Supplementary note: sequential mutation of an antibody Fv against a Bacillota anti-sigma factor antagonist

Target, an anti-sigma factor antagonist from Bacillota (possibly one domain of it): MGFRKEIIEREGKPPIINLYGELDIYATQDFKNDSIELLKSSQDDLYLDFTNLDYIDSTGLGALISILKESQEIGKNIYLIEVNDRIRKLFKITQLEDMFKFIGEIDE
Starting antibody Fv, VH followed by VL: VH: EVKLQQSGAELARPGTSVKLSCKASGYDYSFELFQWIKQRPGQGLEWIGAVLPLNGKARFSQKFKGKATLTADKSSSTAYMQLSSLSSEDSAVYFCARFGLLPNKYGIVGLAYWGQGTSVTVSA VL: DIVMTQSQKFMSTSIGDRVSITCKASQNIDDYLAWYQQKPGQSPKLLIYSASNRYTGVPDRFIGSESGTDFTLTISNMQSEDLADYFCQQLDDTPLAFGAGTKLELK

The predicted pose of the binder on its target:
């Protein structure tokens, strides 16, 4: 199973990207570029929903770091929703956990 | 492919300091965690700590706090370890290492990339 | 801190034998365990990750398994090039401790 994403733009609310499958070398460039474009075009923070994301490797982490750097330059926050324990462990062991904001559910 | 090139052997006197380096080459190293491991002659592997070049933050085994200082230069993809107040206990080979990249379903692959090691000899 | 215990410092074996090297974690570490091979004068080489998965290029005779906090590296048909030191490492929490190592020797 490959990777896919679903962009949810909401009137007056931060956009959400729903992530599905496996975020690896084959998917990271498009994910990064689309996320950064959404950050720049939106007036709000960005939410990435990990509920259905099964796997992320170091290239996927690299894409998230690039998105984070862009968000900091324009004064926005990146929130990671429902990151499962196995993926969360990857953030922890690579020392990236403190660089991202983890939440269990999005504000309405 | 990731390659880790470590600095050359060090001969030092007790009470002095040495600074070891580890340079990564290959694809996109600015985001990867550098780890340092000690091995005394005929002994096992000891995890010293790790430093993330992106934010310059390090974590250490309690045994090495105060002994080792870990820094990194993101622009050159180089990590450094300074060992202070050297004693004979610090004579060892020091490795740098990084986690592997594997396009599969498992996110943590262990230390797939190792430098060649740097020998430190502390002699009275 | 998580302690990894390799109770056998040395193991004697013969070419062609099945040999098992054990490693015990001081607490539950799930499958966050790696095995390494190290020959004299060389850097360690990754053999097994996530307790049971062979890294790229590792022969099929190297088999990792787990039961609770007990982890085993089995070499099913020991070859002369397998004479080396073997280390486990936990990857669950810092410090990312190694076991003390097990040296395989010929009988």

The binding effects reported here are plausible, but they and the structures behind them were computed, not measured. Residues were numbered sequentially along each chain as shown.

The site on the target was formed mainly by helices, with Glu22, Ile25, Tyr55, Asp57 and Gln95 in loops. Leu61, Ile65, Leu90, Ile93 and Met99 gave it a greasy surface. Lys69, Arg86, Lys89 and Lys92 supplied positive charge, and Glu22, Asp57, Asp85 and Asp98 negative charge. In the starting model, VH covered most of the greasy surface, while VL set Asp31, Asp92 and Asp93 against Arg86, Lys89 and Lys92. Each round mutated the working design, meaning the best design so far.

Round 1 put proline in place of VH Phe99 and glutamate in place of VH Leu102, both in CDR-H3. Predicted affinity was lower, and the working design stayed as it was. Phe99 had lain against target Ile93 and Thr94, whereas proline held no steady contact. Leu102 had only grazed target Asp57, and glutamate lost even that. The likeliest cause was the loss of the aromatic ring from a greasy patch, though the mutations were not separated.

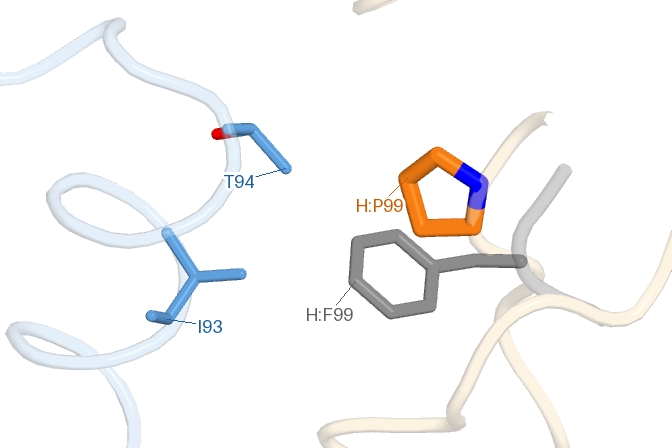
VH Phe99 (gray) and its proline replacement (orange) near target Ile93 and Thr94 (blue). Here and below, any dashes link polar atoms that lie close in one sampled model; a bond that most other predictions lack is treated as absent in the text.

Round 2 changed CDR-L3, with isoleucine in place of VL Leu91, asparagine in place of VL Asp92 and tyrosine in place of VL Asp93. Together they were predicted to impair binding by a large margin, and none was kept. Position 91 touched target Ile93 only lightly before and after. Asn92 kept the backbone hydrogen bond to target Lys89 but replaced a salt bridge with a hydrogen bond, and Tyr93 gave up the salt bridge with target Lys92. Removing two negative charges that faced lysines probably contributed.

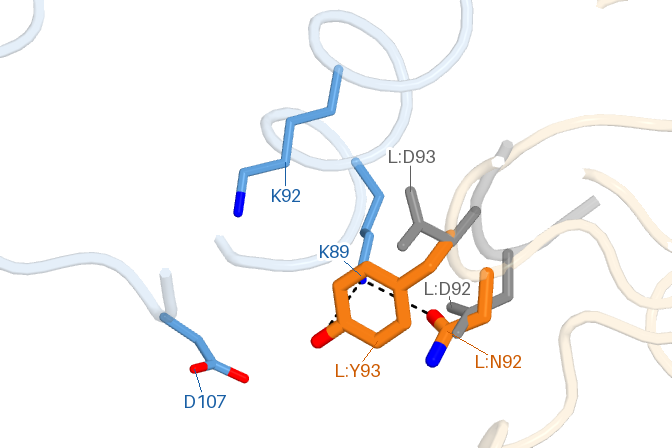
Asparagine in place of VL Asp92 and tyrosine in place of VL Asp93, with target Lys89, Lys92 and Asp107.

Round 3 brought three VH mutations: aspartate in place of Lys57 in CDR-H2, and arginine in place of Tyr106 and phenylalanine in place of Val109 in CDR-H3. The set was predicted to boost binding and became the working design. Lys57 had made slight contact with target Gln95, to which the backbone of Asp57 now hydrogen-bonded. Tyr106 had rested on target Arg86, while Arg106 formed a salt bridge with target Glu22 and lay against Tyr55. Position 109 had no steady contact either way. The new pairing of opposite charges may have helped, but no mutation was tested alone.

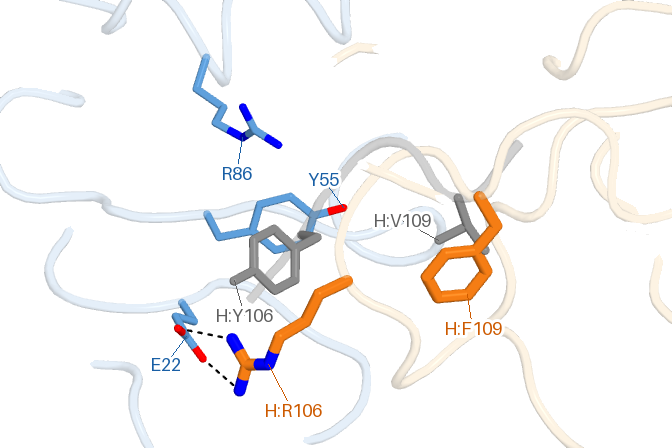
Arginine in place of VH Tyr106 and phenylalanine in place of VH Val109, with target Glu22, Tyr55 and Arg86.

Round 4 combined valine in place of VH Phe99, histidine in place of VH Pro103 and glutamine in place of VL Asp92. The combination was predicted to diminish binding, so the working design was unchanged. Val99 had only a light touch on target Ile93, and His103 left Thr59 for slight contact with Tyr55. Gln92 kept its backbone hydrogen bond to target Lys89 but exchanged the salt bridge for a hydrogen bond. Less greasy surface and one less negative charge are both reasonable suspects.

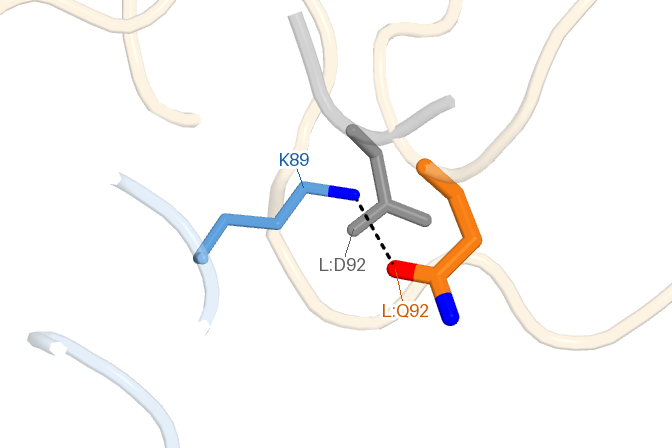
Glutamine in place of VL Asp92, beside target Lys89.

Round 5 placed tyrosine at VH Leu33, tyrosine at VH Asp57 and aspartate at VH Leu102. Predicted affinity was much lower, and the mutations were dropped. Leu33, in CDR-H1, had covered target Thr94 and Gln95, the backbone of Asp57 had bonded to Gln95, and Leu102 had brushed Ser58. The variant could not be placed reliably on the target, so its contacts cannot explain the result.

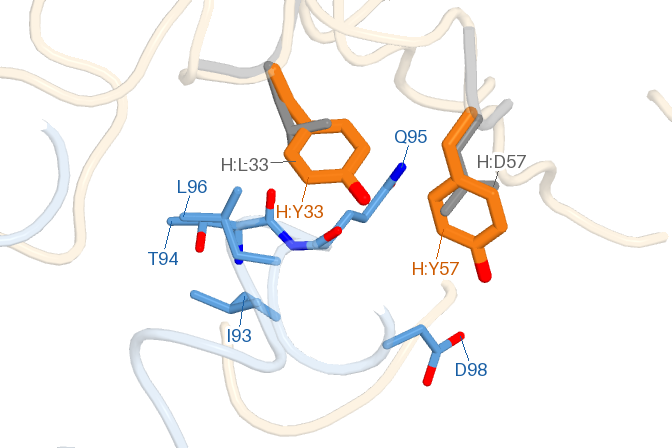
Tyrosine in place of VH Leu33 and of VH Asp57, the variant laid onto the earlier design's pose, with target Ile93, Thr94, Gln95, Leu96 and Asp98.

Round 6 again put tyrosine in place of VH Asp57, now with methionine in place of VH Ala58 and isoleucine in place of VL Leu96. Binding was predicted to be far weaker, and the working design stood. Tyr57 gained hydrogen bonds to target Asp98 and the backbone of Gln95, and also lay against Met99. Position 58 touched nothing steadily before or after. Ile96 lost target Ile93, and VH Leu52 lost Gln95. These modest losses do not fully account for so large a drop.

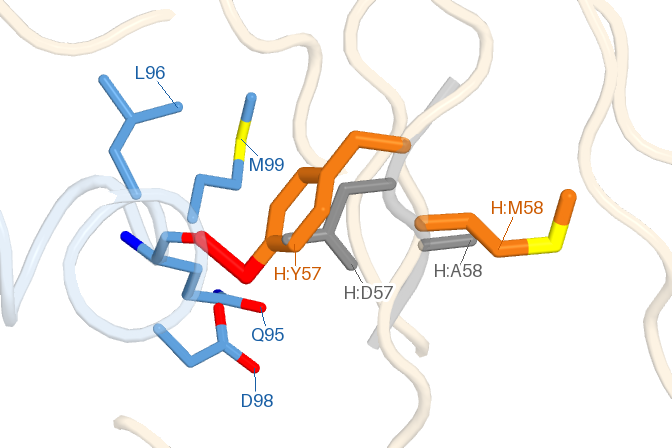
Tyrosine in place of VH Asp57 and methionine in place of VH Ala58, the old binder laid onto the new pose, with target Gln95, Leu96, Asp98 and Met99.

Round 7 tested a single mutation, tyrosine in place of VH Asn55 in CDR-H2. It was predicted to impair binding and was not carried forward. Asn55 had made slight contact with target Met99, and Tyr55 covered that residue more fully. In exchange, VH Leu54 came away from Met99 and VH Leu52 from Gln95. The bulkier side chain probably displaced its leucine neighbours.

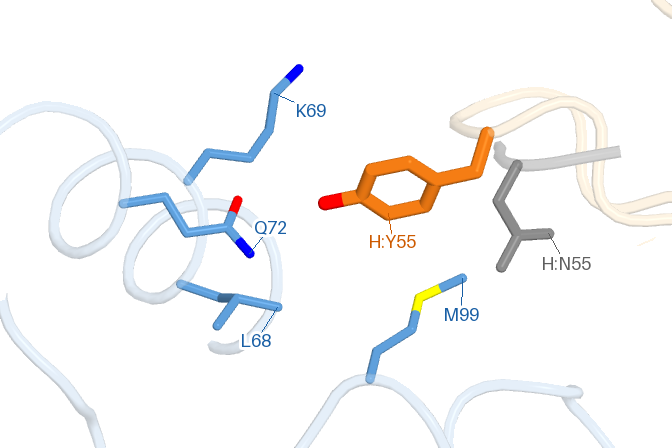
Tyrosine in place of VH Asn55, with target Leu68, Lys69, Gln72 and Met99.

Round 8 introduced arginine in place of VH Tyr29, methionine in place of VH Leu33 and serine in place of VH Gly107. Predicted affinity was lower, leaving the working design in place. Tyr29 had lightly touched target Ser58 and Thr59, and Arg29 hydrogen-bonded to Ser58. Met33 kept Thr94 and Gln95 and added Ile93, while position 107 still only skimmed Tyr55. Nothing in these contacts explains the decline.

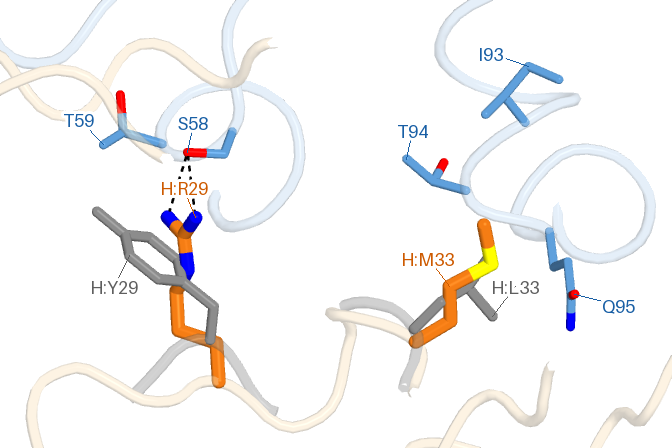
Methionine in place of VH Leu33 and arginine in place of VH Tyr29, with target Ser58, Thr59, Ile93, Thr94 and Gln95.

Round 9 paired aspartate in place of VH Leu33 with phenylalanine in place of VH Leu101. The pair was predicted to diminish binding severely, and neither mutation was retained. Asp33 still covered target Thr94 and Gln95 and hydrogen-bonded to Gln95. Phe101 moved from Ser58 to Leu90 and Thr94, and the backbone bond from VH Asp57 to Gln95 disappeared. A negative charge at position 33, with no positive partner in contact, may have been costly.

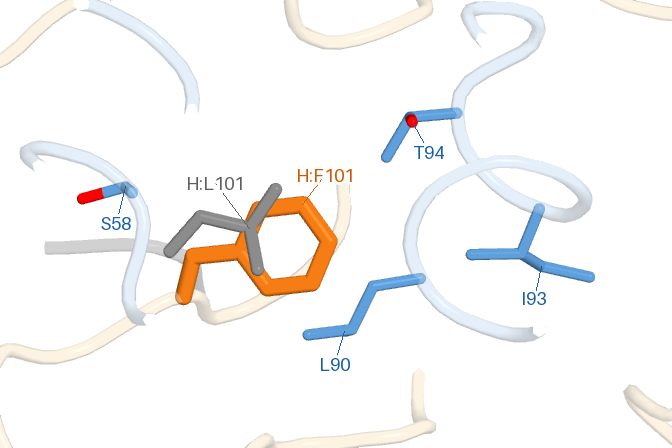
Phenylalanine in place of VH Leu101, with target Ser58, Leu90, Ile93 and Thr94.

Round 10 put aspartate in place of VH Asn55 and phenylalanine in place of VH Asp57. Both were set aside, as predicted affinity was far lower. The whole pose shifted. Asp55 had no steady contact, and Phe57 made only slight contact with target Gln95, without the backbone hydrogen bond. VH Leu52 and Leu54 also lost Gln95 and Met99. Exchanging a charged residue for a greasy one beside polar Gln95 may have contributed.

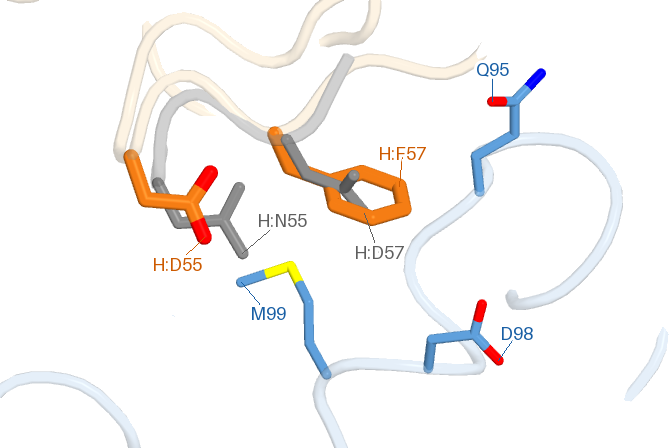
Phenylalanine in place of VH Asp57 and aspartate in place of VH Asn55, the old binder laid onto the new pose, with target Gln95, Asp98 and Met99.

Round 11 joined glutamine in place of VH Leu33 to isoleucine in place of VL Asp92. Binding was predicted to be much poorer, and the working design remained. The Gln33 side chain hydrogen-bonded to the backbone of target Ile93 while keeping Thr94 and Gln95. Ile92 lay against target Lys89 but lost both the backbone hydrogen bond and the salt bridge. An uncharged, greasy residue was probably a poor match for that lysine.

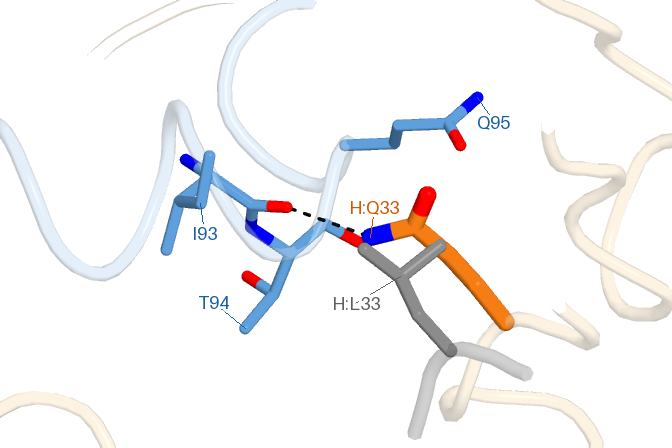
Glutamine in place of VH Leu33, with target Ile93, Thr94 and Gln95.

Round 12 set asparagine in place of VH Leu33 and glycine in place of VH Asn104. The pair was predicted to improve binding and was carried forward. Asn33 still covered target Thr94 and Gln95, and its side chain added hydrogen bonds to Gln95 and to the backbone of Ile93. Gly104 kept only slight contact with target Asp57, where Asn104 had made a backbone hydrogen bond, and VL Leu96 left Ile93. An uncharged polar side chain at position 33 plausibly suited Gln95, but the share due to Gly104 is unknown.

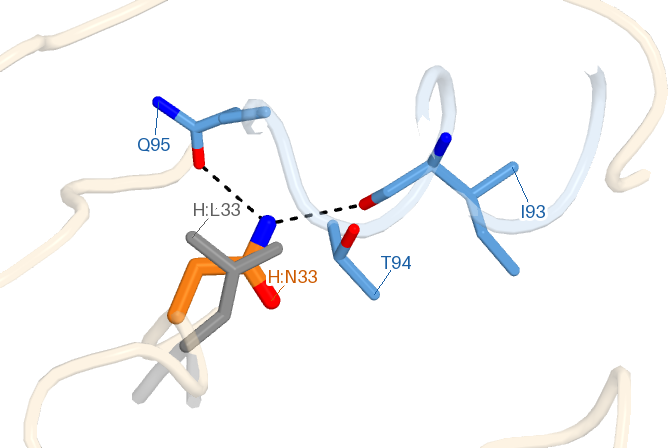
Asparagine in place of VH Leu33, with target Ile93, Thr94 and Gln95.

Round 13 made one mutation, glutamine in place of VL Asp93. Predicted affinity was essentially unchanged, and the working design kept its aspartate. Asp93 had lain against target Lys92 and formed a salt bridge with it, whereas Gln93 had no steady contact. That salt bridge therefore seemed to add little in the model.

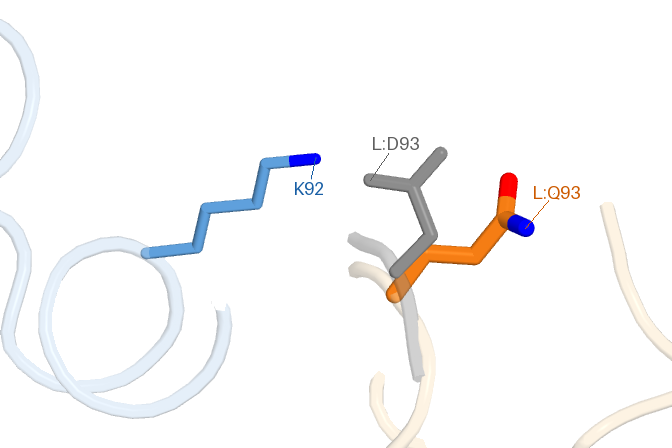
Glutamine in place of VL Asp93, beside target Lys92.

Round 14 put serine in place of VH Tyr29 and alanine in place of VH Asn33. These were predicted to impair binding and were not kept. Ser29 lost the light contact with target Ser58 and Thr59. Ala33 gave up both hydrogen bonds and only grazed Gln95, although VH Phe31 gained Leu96. Two smaller side chains probably left too little in contact.

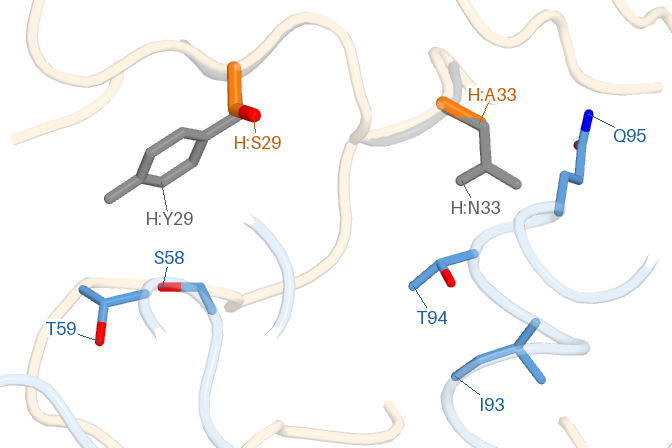
Alanine in place of VH Asn33 and serine in place of VH Tyr29, with target Ser58, Thr59, Ile93, Thr94 and Gln95.

Round 15 brought tryptophan in place of VH Tyr29 and asparagine in place of VH Asp57. Predicted affinity fell, and the working design was left alone. Trp29 had no steady contact with the target, while the backbone of Asn57 still hydrogen-bonded to Gln95. The contacts point only to the loss at position 29, which had been slight.

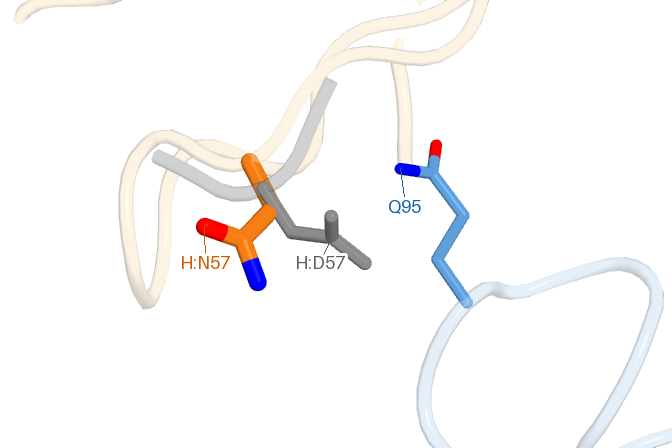
Asparagine in place of VH Asp57, beside target Gln95.

Round 16 tested arginine in place of VH Leu102 by itself. It was predicted to boost binding and was adopted. Leu102 had only brushed target Ser58, whereas the backbone of Arg102 hydrogen-bonded to it, as did VH Tyr29. A positive charge may also suit the vicinity of target Asp57, though no direct contact between the two was seen.

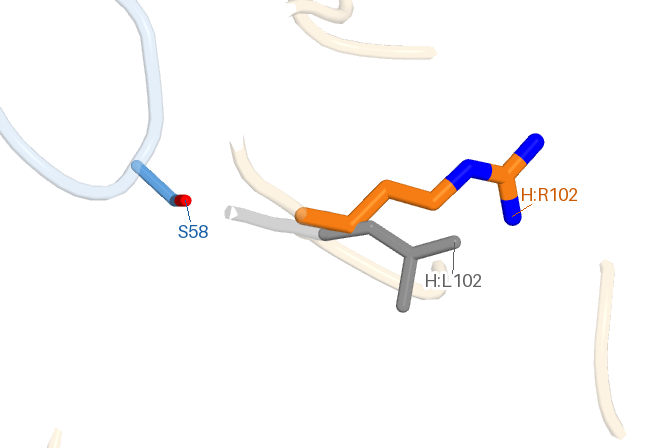
Arginine in place of VH Leu102, beside target Ser58.

The design from round 16 was the best overall, with predicted affinity far higher than the start. It carried six mutations, all in VH: Asn33, Asp57, Arg102, Gly104, Arg106 and Phe109. In its final model, Phe109 lay against target Arg86, Lys89, Leu90 and Ile93.

Final antibody Fv, VH followed by VL: VH: EVKLQQSGAELARPGTSVKLSCKASGYDYSFENFQWIKQRPGQGLEWIGAVLPLNGDARFSQKFKGKATLTADKSSSTAYMQLSSLSSEDSAVYFCARFGLRPGKRGIFGLAYWGQGTSVTVSA VL: DIVMTQSQKFMSTSIGDRVSITCKASQNIDDYLAWYQQKPGQSPKLLIYSASNRYTGVPDRFIGSESGTDFTLTISNMQSEDLADYFCQQLDDTPLAFGAGTKLELK

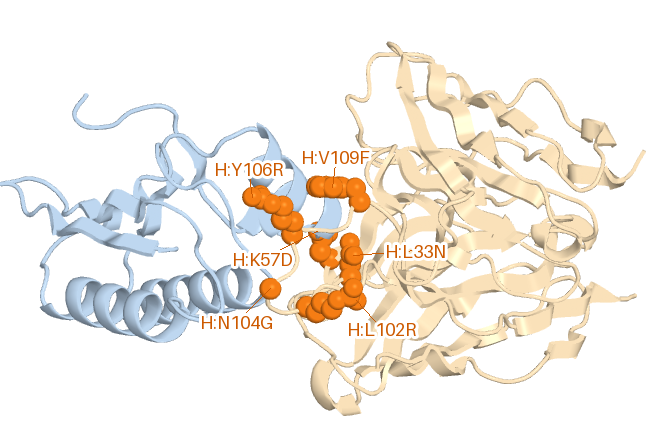
The whole final complex, with the target in pale blue, the binder in pale orange and the side chains that differ from the start as orange spheres.

For this target, the predictions favored a greasy VH centre with polar and charged residues around it. Phe99 belonged against Ile93, since proline and valine both appeared in weaker sets. Position 33 favored asparagine, which could bond to Gln95 and the backbone of Ile93; tyrosine, methionine, aspartate, glutamine and alanine all came in losing sets. Aspartate was favored at VH 57 over tyrosine, phenylalanine or asparagine, and tyrosine at VH 29 over arginine, serine or tryptophan, although every one of those replacements was tested in company. At VH 55, asparagine was better than tyrosine, which failed alone and seemed to crowd out Leu52 and Leu54. Arginine at VH 102 helped on its own, while acidic residues there appeared only in losing sets. Arg106 and Phe109 were favored only as part of a set. On VL, Asp92 was best left facing Lys89, as asparagine, glutamine and isoleucine all accompanied losses, whereas Asp93 could become glutamine at little predicted cost. The main things to avoid were uncharged replacements opposite Lys89, bulky aromatics at VH 55 and 57, and the assumption that a new contact must raise predicted affinity.